Client: The target is a bacterial protein annotated as containing the N-terminal domain of the antirepressor Ant, and the binder is a 79-residue helical minibinder.

Target sequence: MTTRAIMPIEQKAVLFYNDEILAVRMEDGSVFVPIRPIVERLGLNWSGQYSRIKRDPVLGKVQGVCVIQTPGGRQEALSIPLDYLSGFLFGINADRVKPEFREDVIRYQMECYKVLSEALTEGRLITDLTFDDLLQTADPGAVQAYQIAQAVMRLARNQILLESRLTGRIDDHEGRLVTLEAQLGDTGRNVTPDQASQLSQAVKAVAIELGKKSGRNEFGAIYGELYRKFGITSYKMLPARRFDEAMQFLTNWHESITGAVAPF

Starting binder: MTTEELTAKIEQAETREEKQYWLRKTMIEQAKFMKKYPDNASKELLKSAFGIMQSMIWLAGRFGMDADEFEDEFIELAQ

Backbone model:
Amino acid sequence: MTTRAIMPIEQKAVLFYNDEILAVRMEDGSVFVPIRPIVERLGLNWSGQYSRIKRDPVLGKVQGVCVIQTPGGRQEALSIPLDYLSGFLFGINADRVKPEFREDVIRYQMECYKVLSEALTEGRLITDLTFDDLLQTADPGAVQAYQIAQAVMRLARNQILLESRLTGRIDDHEGRLVTLEAQLGDTGRNVTPDQASQLSQAVKAVAIELGKKSGRNEFGAIYGELYRKFGITSYKMLPARRFDEAMQFLTNWHESITGAVAPF
Amino acid sequence: MTTEELTAKIEQAETREEKQYWLRKTMIEQAKFMKKYPDNASKELLKSAFGIMQSMIWLAGRFGMDADEFEDEFIELAQ
């Protein structure tokens, strides 16, 4: 017995992150997206993604079968609301994607983060009447779930930023491999004087902002955390290979305090 | 344990194993909350829950866990 398919009032191809996808509009104005073409474009197994949609505690409730027009005639297509597409793509396991499509999936996930972050942590969640109602009633479970969401989104943002920095470093390494091969034996060096100066400036920036909130001189606390995390006793003894990691640690810390782009 | 404690543990985790452990603990707590959703939950609540779930599944993969197994467990606990 098949689920009754929904007849949309409009169908068109739209751009989504520089790819054309099919979208259908319902009589109530809602927009649905057939998922199978997207899944197959990305090289994923349709049967597995169909099961994922049906079992998902949210997608299973909001998915629908829509009638679409194709060159082969009218077809029924499992579809989800457009609002869920970014989250669906974000949850794809890139390790299961065929190698030739994996970079495309990762690119989609990085772009989807911006939309998902705005929906969960910015003003759109504040205007969610049901979630706001739970917060206003002081339901401890709802407040806890909201706080967990904010923490999870912050971790996802930090991971995306880390992976973006690593990708940029790989591109730089292609241009520098010839030079480094001529410099055999340079492994294990400590940071350069310029790098040490950048580390010191980053520590100062973090300590100043933290001190604004605490009312105390926080330089020792920042250096202490840096030394403990990297197993060193002086910032000048930081291995050069860990310099970018240390700067990212300090950048993340500064941004967690200010909410703005770090000055270093 | 409290949400603040869970958040702090995840942020303080240094090893891959610590990140995996605390992410799984956080998933269990989120699944308990999602299990309580009424059948007529609003669209806004569903979108928020879906976004949180997908973010955790993505993080599981980035922390070196089997993201498919993580998702299966998450779904089972939230039902």

What does the site look like?

Consultant: It is mostly helical. The binder's third helix lies across a largely nonpolar surface that includes target Val58, Tyr84, Phe90 and Val152. Its first helix meets target Ala151 and Leu155, and its fourth faces a polar patch around target Arg52, Asn93 and Arg96. All the structures and effects on binding discussed here are computed predictions, not laboratory measurements.

Client: The first trial is Leu46Glu in the binder. What happens?

Consultant: The modelled interface deteriorates. Leu46, in the third helix, rests against target Val58, and with glutamate the binder cannot be placed with confidence. A charge is probably a poor partner for that nonpolar side chain, so leucine stays.

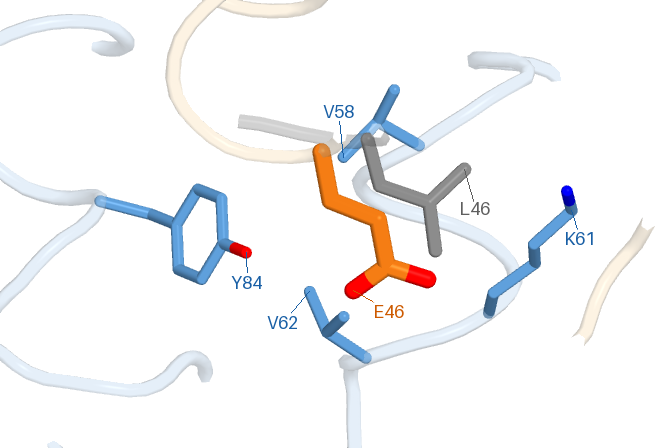
Leu46Glu, with the old side chain in gray, the new one in orange and target residues, including Val58 and Tyr84, in blue. In every panel, a dashed line is a polar contact in that particular model; the text follows the consensus of the predictions, so the two can differ.

Client: What about Glu44Met?

Consultant: It is predicted to be damaging and is dropped. Glu44, early in the third helix, has no consistent contact with the target, yet the methionine variant yields no reliable complex. The contacts do not explain this result.

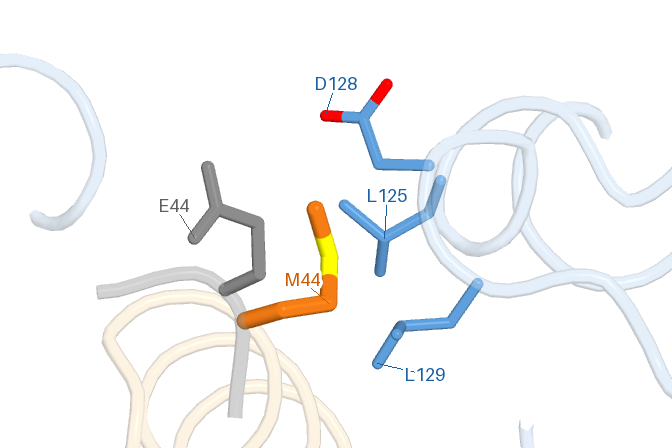
Glu44Met, shown with target Leu125, Asp128 and Leu129.

Client: And Glu29Met, in the second helix?

Consultant: That is predicted to be tolerated, with no clear gain. Glutamate had no steady partner, whereas methionine reaches target Ile148. Binder Leu59 and Ile75 also pick up target Ala156 and Asp56, respectively. Added contacts evidently need not make a better design, and Glu29 is kept.

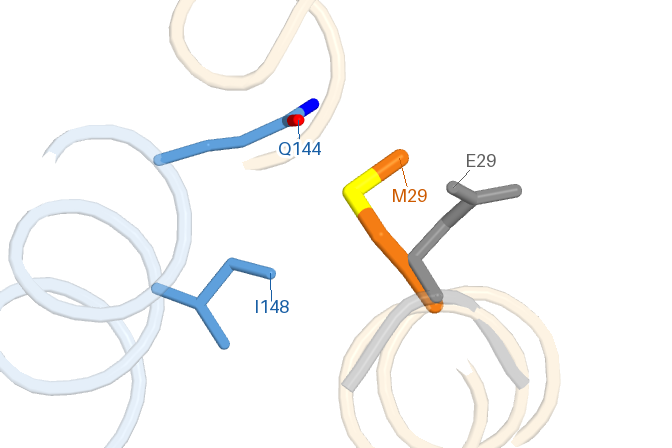
Glu29Met beside target Gln144 and Ile148.

Client: How does Ile57Thr fare?

Consultant: The modelled interface gets worse, so the starting design stands. Ile57 only grazes target Gly91, but with threonine the binder's placement becomes uncertain. So light a contact explains little, though the smaller, more polar residue may support the third helix less well.

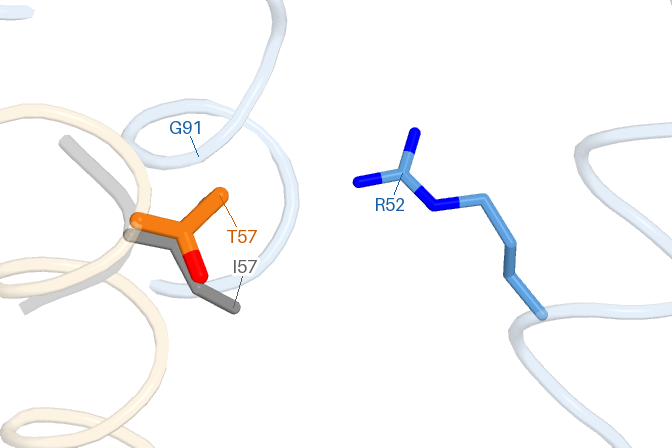
Ile57Thr near target Arg52 and Gly91.

Client: What does Ser55Thr do in that helix?

Consultant: The modelled interface improves greatly. Serine only brushed target Phe90, Leu116, Val152 and Met153, while threonine settles against Phe90, Val152 and Met153. Its extra methyl group probably fills a small nonpolar space. Binder Leu59 also gains target Ala156, and binder Phe63 gains target Leu155. This becomes the best design so far.

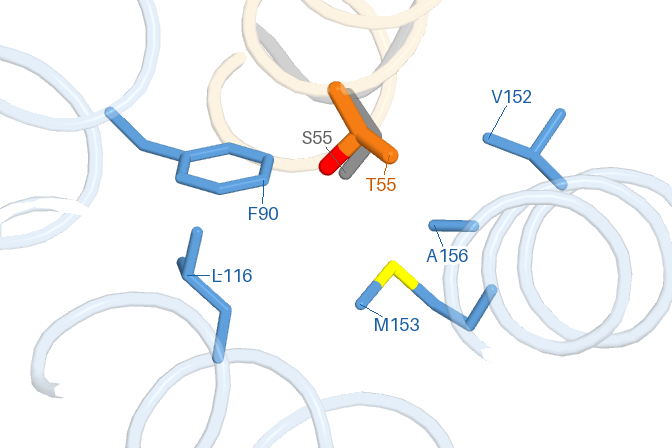
Ser55Thr among target Phe90, Leu116, Val152 and Met153.

Client: Building on that, what comes of Thr7Val?

Consultant: The modelled interface is essentially unchanged. Either side chain at this first-helix position touches target Ala151. They are similar in size and shape, so the hydroxyl seems to matter little here. Threonine is retained.

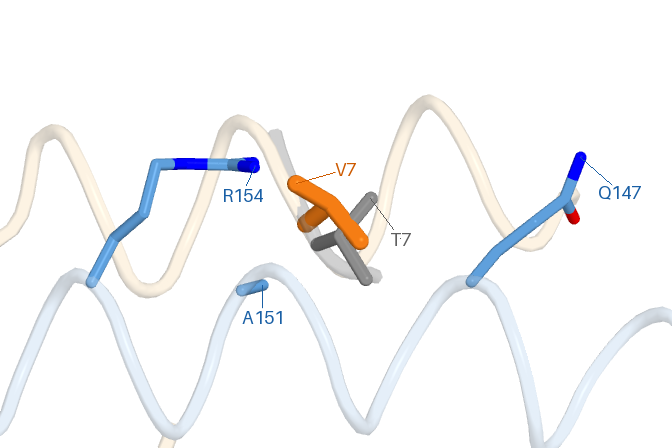
Thr7Val with target Gln147, Ala151 and Arg154.

Client: What is the prediction for Gln54Leu?

Consultant: The modelled interface deteriorates sharply. Gln54, midway along the third helix, hydrogen-bonds to target Arg52 and lies against target Gly87 and Gly91. With leucine, no dependable arrangement emerges. Leucine cannot form that hydrogen bond, which is a likely cause, and glutamine remains.

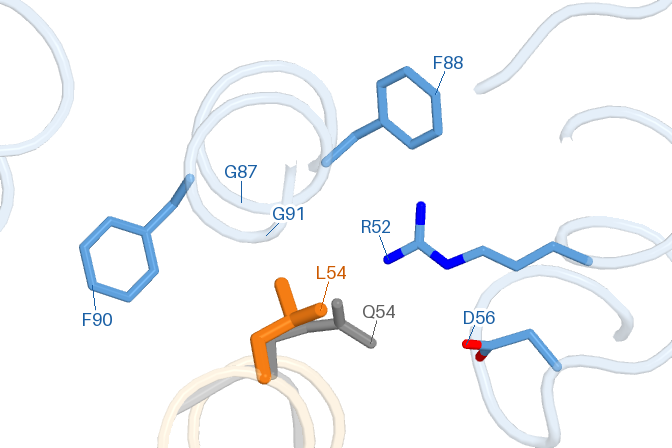
Gln54Leu amid target Arg52, Asp56, Gly87 and Gly91.

Client: And Ile10Trp, in the first helix?

Consultant: It is predicted to be very damaging and is discarded. Isoleucine sits against target Leu155, but tryptophan finds no lasting partner. The losses spread: binder Thr55, Trp58 and Phe63 part from target Met153, Met110 and Leu155, respectively. The bulky ring may disturb how the whole binder sits.

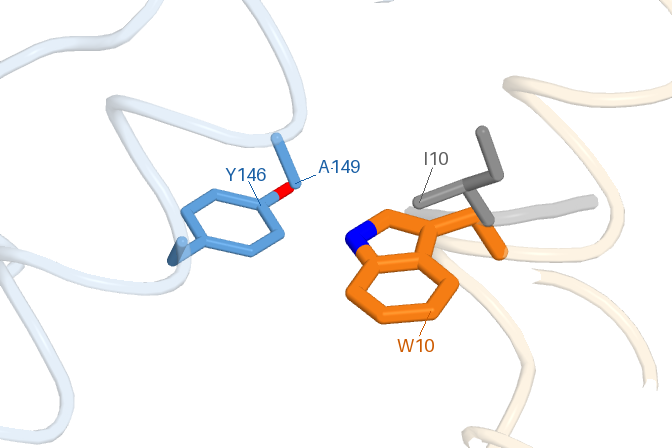
Ile10Trp with target Tyr146 and Ala149, the old binder overlaid on the new pose.

Client: How about Trp58Phe?

Consultant: The modelled interface deteriorates. From the third helix, tryptophan spans target Phe90, Met110, Ala156, Gln159 and Ile160. Phenylalanine keeps only Phe90 of these and adds Gln109, while binder Ile57 gains target Gly91. The smaller ring apparently cannot cover the same surface, so Trp58 stays.

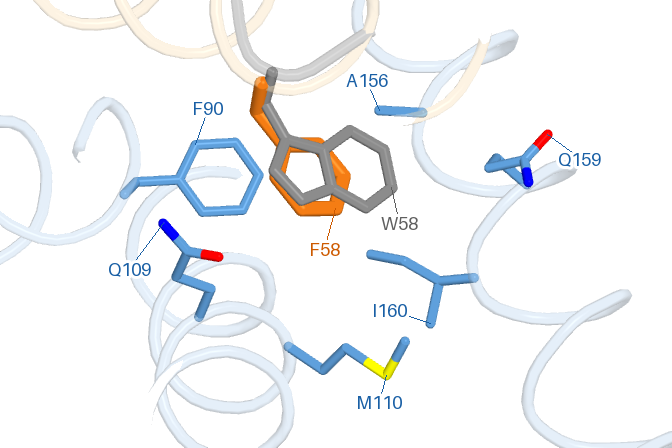
Trp58Phe surrounded by target Phe90, Gln109, Met110, Ala156, Gln159 and Ile160.

Client: What follows from Ala49Asn?

Consultant: This mutation is predicted to be advantageous, and it joins Thr55 in the best design so far. Neither residue at this third-helix position steadily touches the target. Elsewhere, binder Thr7 and Glu11 gain target Leu155, and binder Tyr37 gains target Gly141. Meanwhile, binder Thr3 loses target Gln144 and Gln147, and binder Leu59 loses target Ala156. The benefit may be indirect, but the contacts give no clear cause.

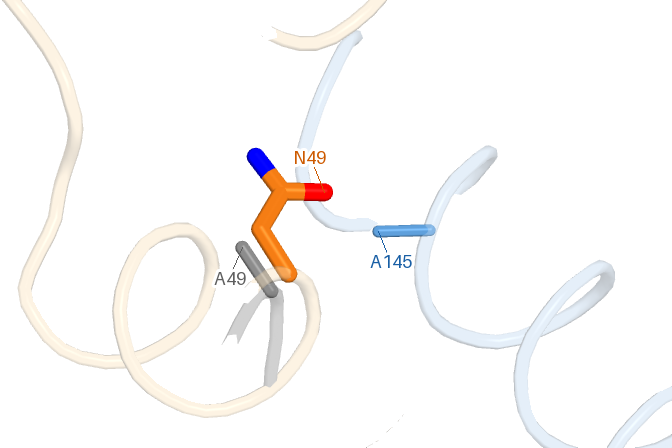
Ala49Asn near target Ala145.

Client: Where does Phe63Leu lead?

Consultant: To a much poorer modelled interface, so it is not kept. Phenylalanine, late in the third helix, leans on target Gln159, which leucine hardly reaches. Binder Leu59 and Arg62 gain packing with target Ala156 and Glu163, but binder Thr7 and Glu11 lose target Leu155, and binder Ile52 loses target Ile148. The ring may help seat the first and third helices together.

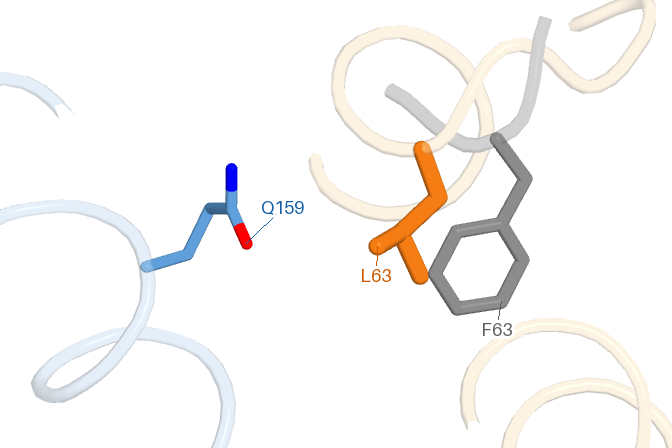
Phe63Leu beside target Gln159.

Client: What about Leu45Gly?

Consultant: It is predicted to be severely damaging. Leucine, at the start of the third helix, skims target Asp139, Gly141 and Ala145, and glycine holds none of them. Binder Trp58 loses target Met110, although binder Ile75 gains target Pro57. Since leucine's contacts were light, glycine's tendency to loosen helices may contribute. Leu45 remains.

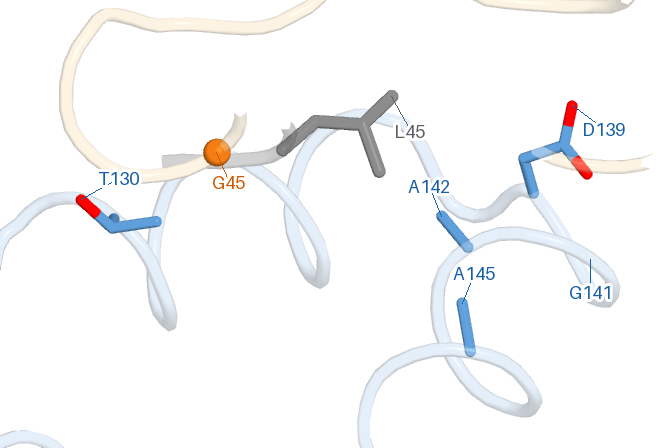
Leu45Gly with target Asp139, Gly141, Ala142 and Ala145.

Client: How does the Phe50Ile trial turn out?

Consultant: The modelled interface deteriorates badly, and phenylalanine is kept. From the third helix, its ring contacts target Asp56, Val58, Leu59, Tyr84, Gly87 and Phe88. Isoleucine misses Asp56 and Phe88. Binder Thr55 also loses target Phe90 and Met153, and binder Trp58 loses target Met110. Being nonpolar seems insufficient in this pocket without the ring's reach and flat shape.

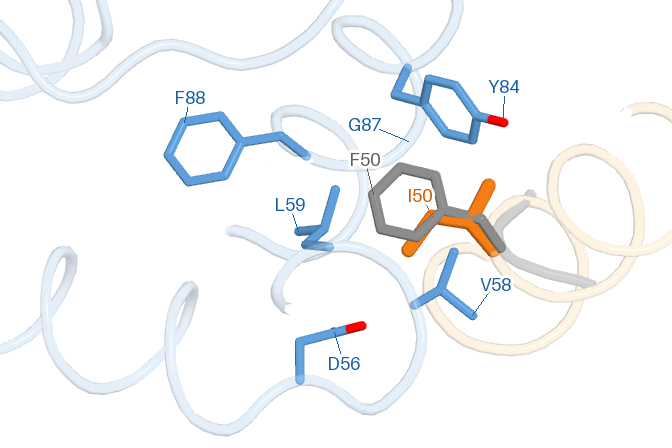
Phe50Ile among target Asp56, Val58, Leu59, Tyr84, Gly87 and Phe88.

Client: And Lys47Tyr, a turn earlier in that helix?

Consultant: The modelled interface improves. Lysine lies against target Asp83 and Tyr84, forming a salt bridge with Asp83. Tyrosine keeps both neighbours, trades the bridge for a hydrogen bond to the Asp83 backbone, and extends to target Ala119 and Leu120. Those gains plausibly outweigh losing the charge pair and binder Phe50's contact with target Asp56. Tyr47 is carried forward with Asn49 and Thr55.

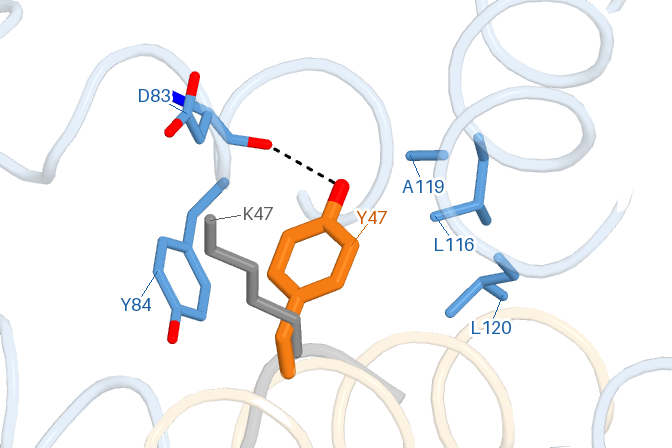
Lys47Tyr alongside target Asp83, Tyr84, Ala119 and Leu120.

Client: What does Asp68Gln do in the fourth helix?

Consultant: It is predicted to be highly damaging. Aspartate hydrogen-bonds to target Asn93 and forms a salt bridge with target Arg96, whereas the glutamine variant has no trustworthy position on the target. Glutamine is longer and neutral, so this patch probably favors a short, negative side chain. Asp68 stays.

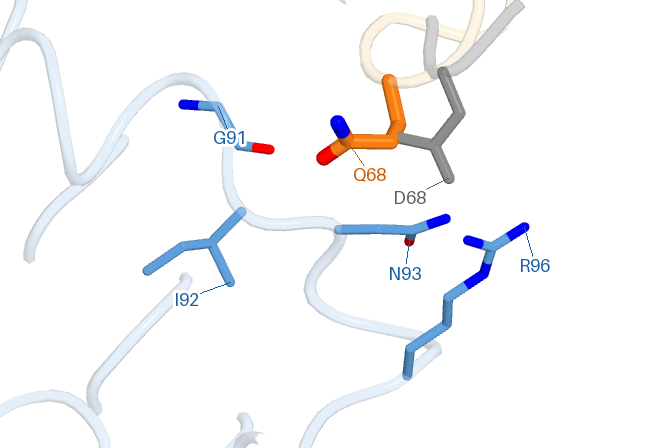
Asp68Gln near target Asn93 and Arg96.

Client: How does Thr55Arg compare with the best design so far?

Consultant: Its modelled interface is far worse, and the mutation is set aside. Threonine nestles against target Phe90, Val152 and Met153, while arginine leaves the binding arrangement unresolved. Together with the serine result, this suggests a tight nonpolar space with room for a methyl group but not for a long, charged chain.

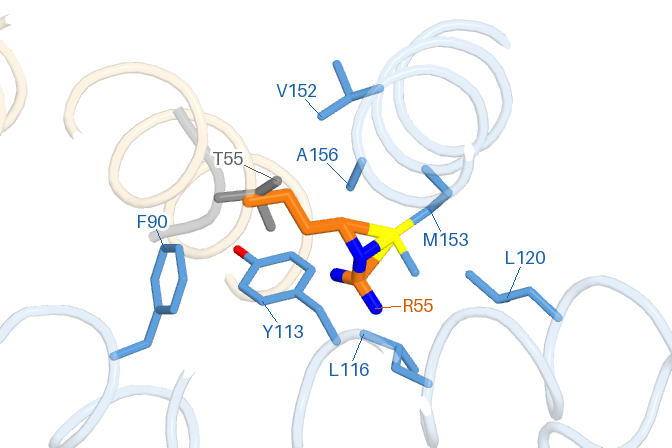
Thr55Arg amid target Phe90, Leu116, Val152 and Met153.

Client: Which design is best overall?

Consultant: The one carrying Lys47Tyr/Ala49Asn/Ser55Thr. Its modelled interface is much better than that of the starting design, and the complex is predicted with confidence.

Final binder: MTTEELTAKIEQAETREEKQYWLRKTMIEQAKFMKKYPDNASKELLYSNFGIMQTMIWLAGRFGMDADEFEDEFIELAQ

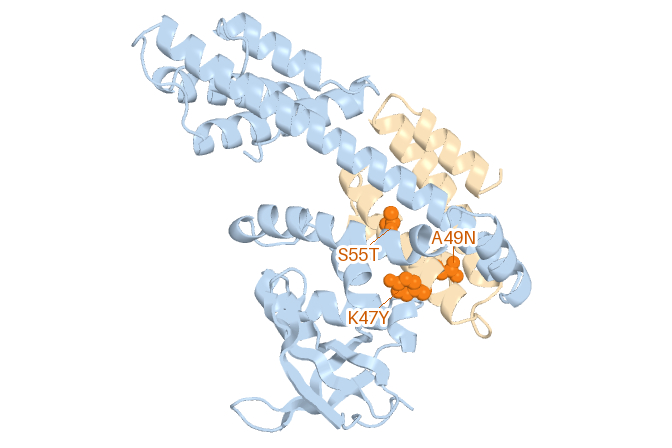
The whole final complex, with the target in pale blue, the binder in pale orange and the side chains that differ from the start as orange spheres.

Client: So what does this target want from a binder?

Consultant: The predictions favor a closely fitted third helix as the core of the interface. They prefer aromatic side chains at several binder positions: Tyr47 reaching target Ala119 and Leu120, Phe50 beside target Tyr84 and Phe88, Trp58 spanning target Phe90 to Ile160, and Phe63 against target Gln159. Binder position 55 does best with threonine, which is small but offers more nonpolar surface than serine.

Around that core, they favor aliphatic residues at binder positions 10, 45, 46 and 57. They also favor specific polar partners, namely binder Gln54 for target Arg52 and binder Asp68 for target Asn93 and Arg96. Binder Glu44 and Asn49 are preferred for reasons the contacts leave open, while the mutations tried at 7 and 29 make little difference.

The predictions argue against shrinking the aromatic side chains, adding bulk at 10, introducing charge at 46 or 55, placing glycine at 45, or removing the hydrogen bonding at 54 or the negative charge at 68.